Scientist: What is the target?

Colleague: The endoribonuclease YbeY from Proteocatella, possibly just one domain of it.

Scientist: And the site?

Colleague: A surface of strands, helices and loops, mixing hydrophobic and charged side chains. Every structure and outcome here is computed, and nothing is measured in a lab.

Scientist: The target sequence is MIELNYDLGEYAEDISDEIIEKIRHIISEALEIHGLSGSYEVSLSFVDDEEIREINCQYRKKDTKTDVLSFPMFTREEIDTMTNSQAQALSAAPELLGDIIISVPTAKTQAIDYNHSFTREVCFLACHSILHLLGYDHENSEETAVMQDMERQILGKAGITREHDHEGN

The starting binder, a nanobody, is QVQLAESGGGLVQPGGSLRLSCSASGGGGPFTYAGWYRQAPGKQRELVASIQGIVRDRTNYADSVKGRFTISRDNVEKRVYLEMNNLKPEDTAVYYCNARTVDGKYWGQGTQVTVSS

Co-folded model of the target and the binder:
């Protein structure tokens, strides 16, 4: 079971109920693929470029905007332990996996640059971010390939396909 | 290296109040998570209250302390607080601060809270 706590900020007209339900589905698929059957929570925030730059500077010491930030609560090893533990299945309260923060202006720009819908871009960023909350990283080519394959699988199961996956641009 | 120090513990009568403080030294960024845990003699360490969130604060409380305890934080000063009101003898424990930054997870040494007449 997933509890998605989200804050649209000033973007209620940009982030529809449909987009939120697609993100919830993406997170649910990510958890299912990883065998996480307990009760979980994800915090999701939609912000502008200035606010995400400030967060990036404050927490990561990088004074630049970015499309998304992820703040996991658990390491990959801890996530693996949770899949093997009956105590997680018995929890009365949802376990917080972490925070996902998305810049809406940058997502809009990236949707145009990548030639796909705003909905598709936001869903991709959410999928990318949930994998980081589950302990994935992309520090080398092998990790990048694993993460990209997992993203493709999850987005496919959620019915969100990239129209340009196989086109030359 | 980040070190956490708790303060504000002590002896208090039932119905009284205490305010615990946890401060970080030795560098590190702001807390992404902070929590107060407690351990009474012969019992397991349990979560009392937690505060987290990057854009907005999100708090959680153990059922036994809801309405009596309030957690808060000051990420500029790298401090976490636990305001404890209407204290009961069953609140007697060593209280530990737990905090996380992007660099790691940290525990304090603990501070004793004793609620007794």
């Amino acid at each position: 079971m997933i509890e998605l706590n989200y804050d649209l900020g000033e973007y209620a007209e940009d982030i529809s109920d449909e987009i939120i339900e697609k993100i919830r589905h993406i997170i649910s698929e990510a958890l299912e693929i990883h065998g996480l059957s307990g009760s979980y929570e994800v915090s999701l925030s939609f912000v502008d470029d200035e606010e995400i730059r400030e967060i990036n500077c404050q927490y990561r010491k990088k004074d630049t905007k970015t499309d998304v930030l992820s703040f996991p609560m658990f390491t990959r090893e801890e996530i693996d332990t949770m899949t093997n533990s009956q105590a997680q299945a018995l929890s009365a309260a949802p376990e917080l996996l972490g925070d996902i923060i998305i810049s809406v202006p940058t997502a809009k720009t990236q949707a145009i640059d990548y030639n796909h819908s705003f909905t598709r871009e936001v869903c991709f960023l959410a999928c990318h971010s949930i994998l980081h909350l589950l302990g994935y990283d992309h520090e080398n080519s092998e990790e990048t390939a694993v993460m990209q394959d997992m993203e493709r699988q999850i987005l496919g199961k959620a019915g969100i396909t990239r129209e340009h996956d196989h086109e030359g641009n | 290296q980040v070190q956490l120090a708790e303060s504000g513990g002590g002896l208090v009568q039932p119905g009284g109040s205490l305010r615990l403080s946890c401060s970080a030294s030795g560098g590190g960024g702001p807390f992404t998570y902070a929590g107060w845990y407690r351990q009474a003699p012969g019992k397991q360490r349990e979560l009392v209250a937690s505060i987290q969130g990057i854009v907005r604060d999100r708090t959680n409380y153990a059922d036994s302390v809801k309405g009596r305890f309030t957690i808060s934080r000051d990420n500029v000063e790298k401090r976490v607080y636990l305001e404890m009101n209407n204290l009961k003898p069953e609140d007697t424990a060593v209280y530990y601060c737990n905090a996380r930054t992007v660099d790691g997870k940290y525990w304090g040494q603990g501070t004793q809270v004793t609620v007794s007449s």

Numbering is sequential along each chain, with no antibody scheme. The first mutant carries p.Ile54Asp, in the binder's CDR2. What happens?

Colleague: Ile54 nestles among the target's Ile55, Tyr59, Phe71, Asp99 and Ile101, and its backbone hydrogen-bonds to Asp99. The swap is predicted to weaken binding sharply, and no reliable docking arrangement emerges. A carboxylate is probably costly to bury among hydrophobic groups, especially beside another aspartate.

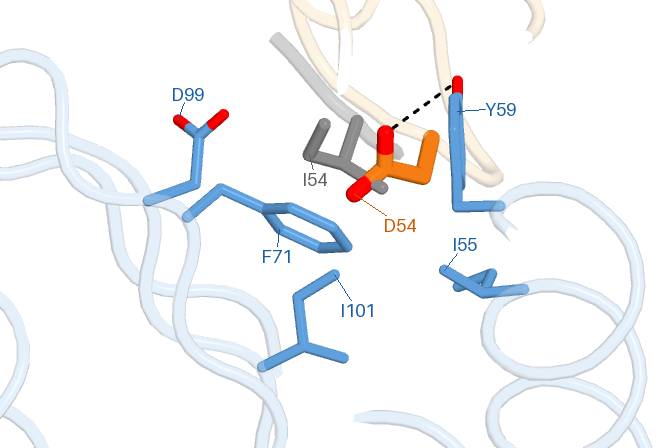
The binder's p.Ile54Asp swap by target Ile55, Tyr59, Phe71, Asp99 and Ile101, with the old side chain gray, the new one orange and target residues blue. The close-ups each come from a single predicted structure, whose polar contacts are dashed; the text follows the consensus of the predictions, so the two can differ.

Scientist: What about p.Arg100Lys, in CDR3?

Colleague: Arg100 lies against target Met73 and hydrogen-bonds to its backbone. Computed binding goes up, so this becomes the parent sequence. Lysine keeps the Met73 packing but bonds to the backbone of target Pro72, which its smaller tip may suit. Binder Val55 also picks up target Val47, while binder Arg58 loses a salt bridge to target Glu41.

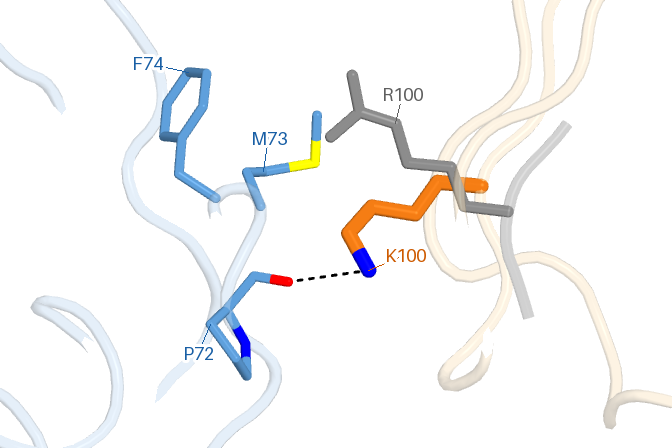
The p.Arg100Lys swap near target Pro72, Met73 and Phe74.

Scientist: How does p.Pro30Arg + p.Thr32Ile + p.Gly53Ser compare with that parent?

Colleague: In CDR1, Pro30 rests on target Gln58 and Tyr59, and Thr32 on Tyr59. Gly53, in CDR2, only grazes target Tyr59 and Asp99. The modelled interface improves, and all three enter the parent sequence. Arg30 keeps proline's partners, Ile32 reaches target Phe71 as well as Tyr59, and Ser53 takes over a hydrogen bond to target Ser43 from binder Arg58. Binder Gln52 also bonds to target Glu41. Added hydrophobic and polar contacts could both help, but no single swap can be credited.

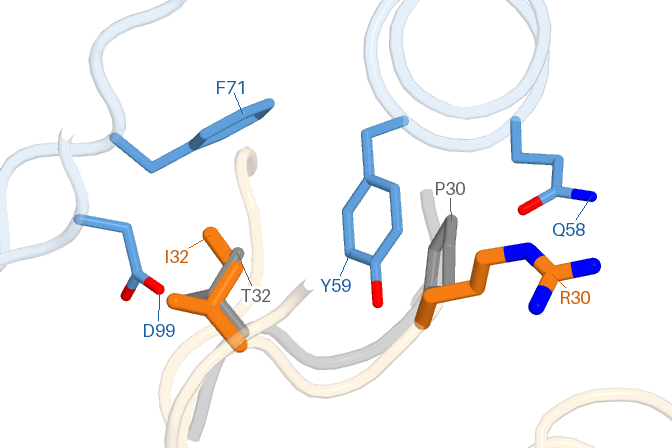
The p.Thr32Ile and p.Pro30Arg swaps with target Gln58, Tyr59, Phe71 and Asp99.

Scientist: Next is p.Tyr33Leu, in CDR1.

Colleague: Tyr33 leans on target Met73. With leucine, computed binding goes down. It touches both Met73 and target Leu96, but binder Ser53 loses its bond to target Ser43. Tyrosine may help position the neighboring CDR2 loop.

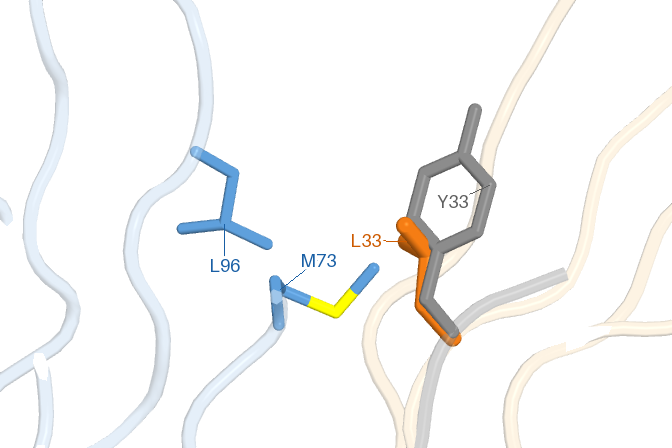
The p.Tyr33Leu swap beside target Met73 and Leu96.

Scientist: What does p.Ile54Leu do?

Colleague: It replaces the isoleucine seated in the hydrophobic patch around target Phe71, and is predicted to weaken binding. Leucine keeps most partners but loses target Ile55 and the backbone bond to target Asp99. Binder Gln52 and Ser53 lose their hydrogen bonds too. The side chains are the same size, so isoleucine's branching near the backbone seems to matter.

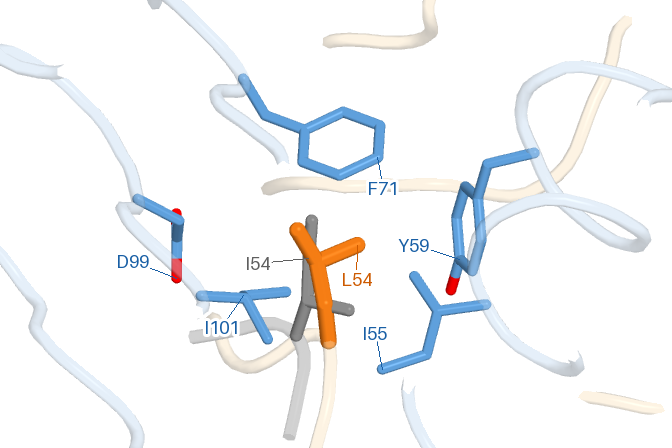
The p.Ile54Leu swap among target Ile55, Tyr59, Phe71, Asp99 and Ile101.

Scientist: And p.Arg30Gln + p.Phe31Leu + p.Val55Ile?

Colleague: Arg30 lies along target Gln58 and Tyr59, Phe31 brushes Tyr59, and Val55 sits on target Ser45, Val47 and Ile101. The modelled interface deteriorates badly. Gln30 adds a backbone-to-backbone bond with Gln58, Leu31 remains peripheral, and Ile55 trades Val47 for the target's own Ile55. Binder Gln52 and Ser53 lose their hydrogen bonds. Extra bulk might displace CDR2, though the swaps can't be separated.

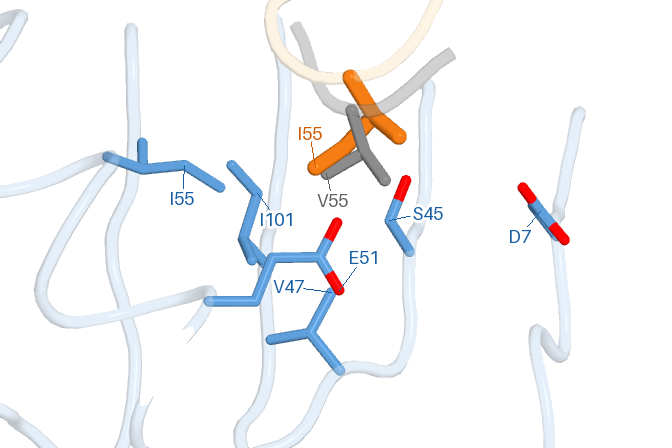
The p.Val55Ile swap near target Ser45, Val47, Ile55 and Ile101.

Scientist: How about p.Arg30Gln + p.Phe31Tyr + p.Ile54Tyr?

Colleague: Arg30 and Phe31 again start beside target Tyr59, with Ile54 in its hydrophobic patch. Computed binding drops steeply. The nanobody shifts, Gln30 hardly reaches target Gln58, Tyr31 has no stable partner, and Tyr54 loses target Ile55, Ile101 and the backbone bond to Asp99. A large ring may fit the patch poorly, but the other swaps could contribute.

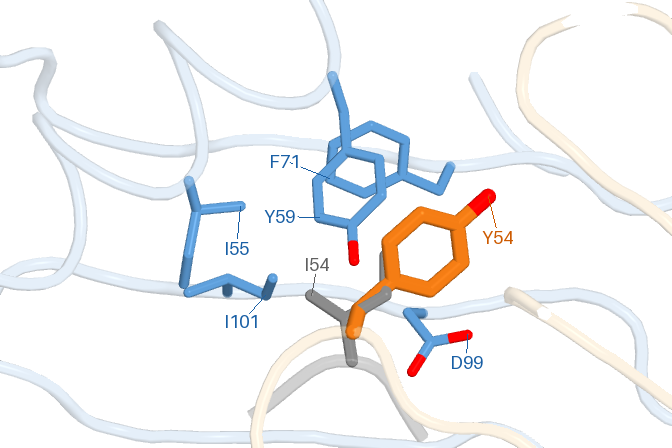
The p.Ile54Tyr swap with target Ile55, Tyr59, Phe71, Asp99 and Ile101.

Scientist: What comes of p.Phe31Leu + p.Ser53Ala + p.Arg56Lys?

Colleague: Phe31 skims target Tyr59, Ser53 bonds to target Ser43, and Arg56 forms a salt bridge with target Asp7. This mutant is predicted to weaken binding greatly. Leu31 still only skims, and Lys56 keeps the bridge. Ala53 makes a backbone bond to Tyr59, leaving Ser43 to binder Arg58, while binder Val102 comes off Tyr59. The missing serine hydroxyl is one possible cause.

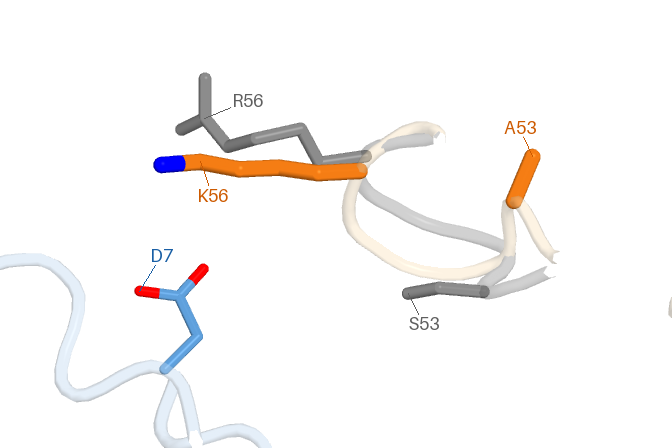
The p.Ser53Ala and p.Arg56Lys swaps with target Asp7, the old binder overlaid on the new pose.

Scientist: What is predicted for p.Tyr33His?

Colleague: Tyr33's partner is target Met73. The modelled interface deteriorates. Histidine keeps Met73, adds target Leu96 and hydrogen-bonds to target Asp99. However, binder Ile54 loses its backbone bond to Asp99, and binder Ser53 its bond to target Ser43. As with leucine here, the new contacts seem to come at CDR2's expense.

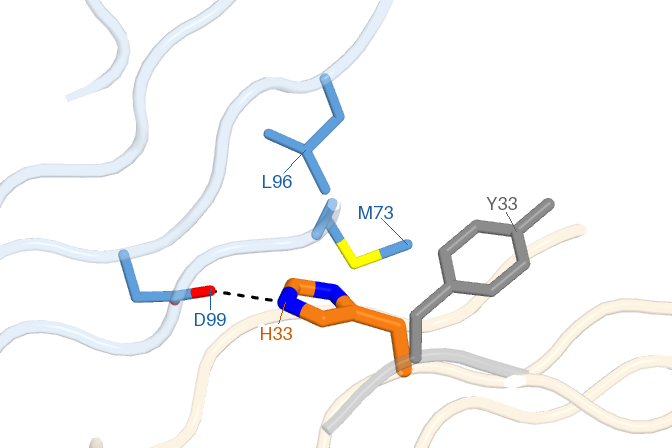
The p.Tyr33His swap near target Met73, Leu96 and Asp99.

Scientist: And p.Lys100Met?

Colleague: Lys100 packs against target Met73 and bonds to the backbone of target Pro72. Computed binding goes down. Methionine preserves the packing but lacks the amino group for that bond, and binder Ser53 lets go of target Ser43. This position appears to prefer a long side chain ending in a hydrogen-bond donor.

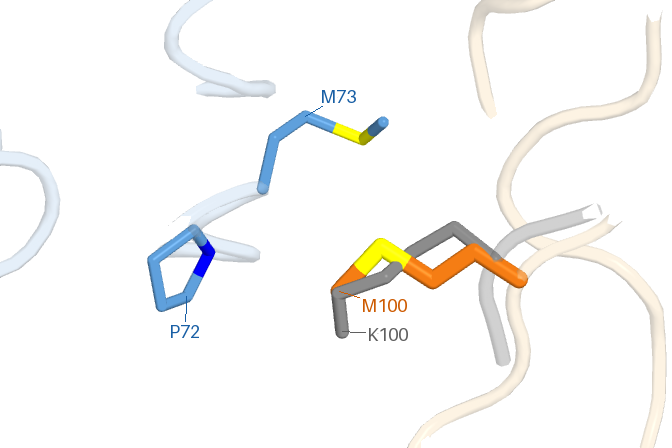
The p.Lys100Met swap beside target Pro72 and Met73.

Scientist: What about p.Arg30Gly?

Colleague: Arg30 rests against target Gln58 and Tyr59. Glycine is predicted to strengthen binding, and joins the parent sequence. It makes little contact itself, but binder Phe31 gains a backbone hydrogen bond with Tyr59, and binder Asn75, in the framework, gains one with Gln58. Shedding bulk and adding flexibility may let these neighbors settle against the target helix.

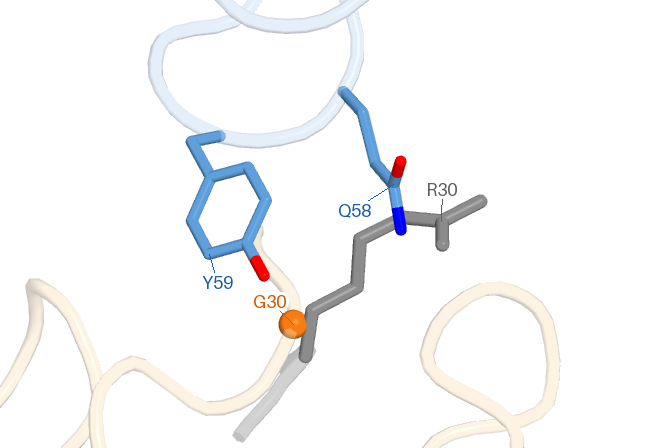
The p.Arg30Gly swap by target Gln58 and Tyr59.

Scientist: How does p.Gly29Leu + p.Arg58Ala + p.Val102Ile fare?

Colleague: Gly29 grazes target Gln58 and Tyr59. Arg58 touches target Asn5 and, in this parent, again bridges to target Glu41. Val102 packs against target Tyr59 and Phe71. Computed binding falls a long way. Leu29 reaches target Arg60 and Lys61, but Ala58 has no lasting contact and Ile102 only brushes the aromatic pair. Binder Phe31 also loses its backbone bond. Those losses plausibly outweigh the new packing, with no one swap to blame.

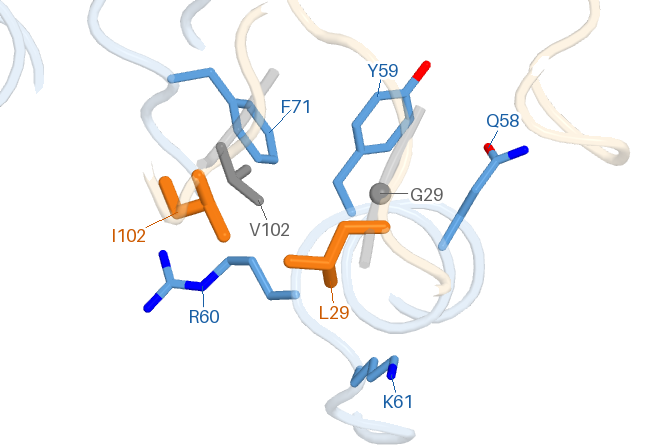
The p.Val102Ile and p.Gly29Leu swaps near target Tyr59, Arg60, Lys61 and Phe71.

Scientist: Then p.Gly28Glu + p.Phe31Glu + p.Val102Phe?

Colleague: Gly28 lightly touches target Gln58 and Lys61, Phe31 has its backbone bond to target Tyr59, and Val102 sits on Tyr59 and target Phe71. The modelled interface deteriorates severely. The nanobody moves, Glu28 finds no steady partner, Glu31 loses the backbone bond, and Phe102 lies on target Arg60 instead. Binder Ile54 also leaves Tyr59. Either the added charge or the added bulk could be responsible.

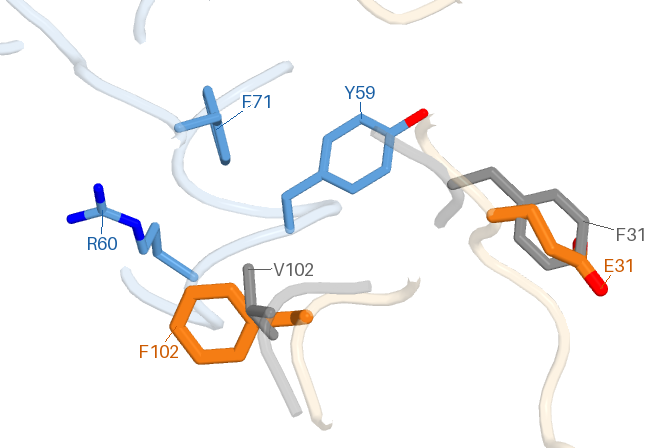
The p.Val102Phe and p.Phe31Glu swaps with target Tyr59, Arg60 and Phe71.

Scientist: What does p.Ser53Thr do?

Colleague: Ser53 hydrogen-bonds to target Ser43. Threonine is predicted to weaken binding by a wide margin. Despite its hydroxyl, it loses that bond and merely grazes target Tyr59. Bonds from binder Gln52 to target Glu41 and from binder Asn75 to target Gln58 go too. There is probably little room for the extra methyl group.

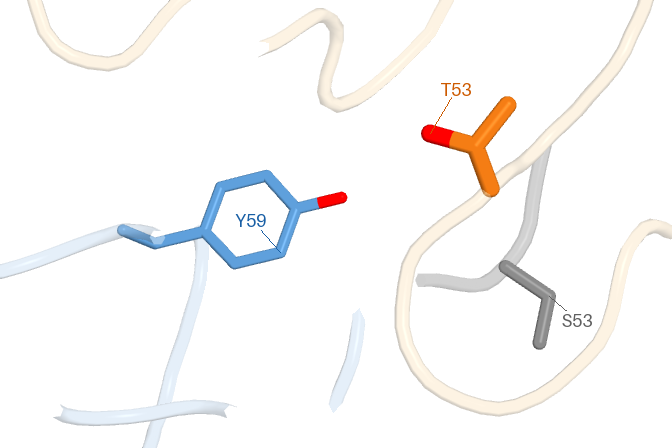
The p.Ser53Thr swap near target Tyr59, the old binder overlaid on the new pose.

Scientist: And p.Gly27Leu + p.Phe31Met + p.Ile32Leu?

Colleague: Gly27 just reaches target Lys61, Phe31's backbone bonds to target Tyr59, and Ile32 contacts Tyr59 and target Phe71. Computed binding goes down. Leu32 keeps both partners, but Leu27 finds no steady contact, Met31 loses the backbone bond, and binder Lys100 loses its bond to target Pro72. The missing bonds may explain it, though which swap causes that is unclear.

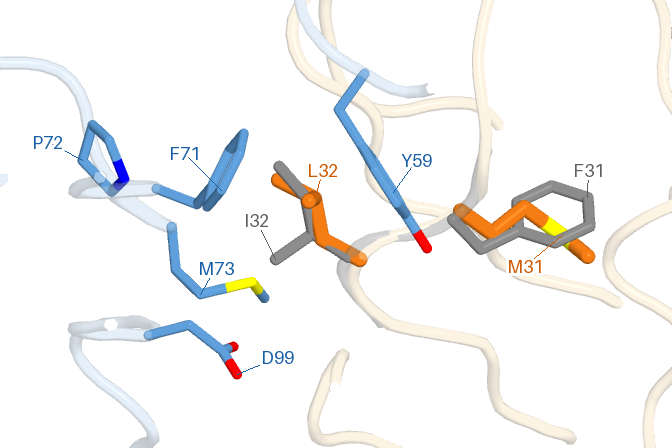
The p.Ile32Leu and p.Phe31Met swaps near target Tyr59, Phe71, Pro72 and Met73.

Scientist: Which design comes out best overall?

Colleague: The one carrying p.Pro30Gly + p.Thr32Ile + p.Gly53Ser + p.Arg100Lys. Its interface is confidently modelled, and its predicted binding is far stronger than at the start.

Its sequence is QVQLAESGGGLVQPGGSLRLSCSASGGGGGFIYAGWYRQAPGKQRELVASIQSIVRDRTNYADSVKGRFTISRDNVEKRVYLEMNNLKPEDTAVYYCNAKTVDGKYWGQGTQVTVSS

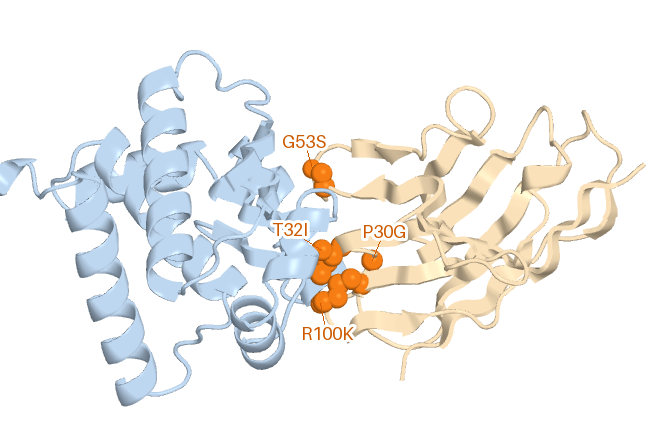
The final complex, with the target pale blue, the binder pale orange and side chains that differ from the start as orange spheres.

Scientist: So what does this target want from a binder?

Colleague: The predictions favor branched hydrophobic side chains around target Tyr59 and Phe71: above all binder Ile54, supported by Ile32 and Val102, with Val55 alongside on the target's strands. They favor a small hydroxyl, binder Ser53, facing target Ser43, and binder Tyr33 and Lys100 at target Met73, with the lysine bonding to the nearby backbone. Glycine at binder position 30 seems to make room for neighboring hydrogen bonds. Binder Arg56, Arg58 and Lys105 pair with target Asp7, Glu41 and Glu78, though none is tested alone.

The predictions disfavor an acid or even leucine at binder position 54, threonine at 53, leucine or histidine at 33, and methionine at 100. Mutants that replace Phe31 or enlarge Val55 or Val102 also fare poorly, but always alongside other swaps. Above all, avoid gaining a contact at the cost of CDR2's hydrogen bonds.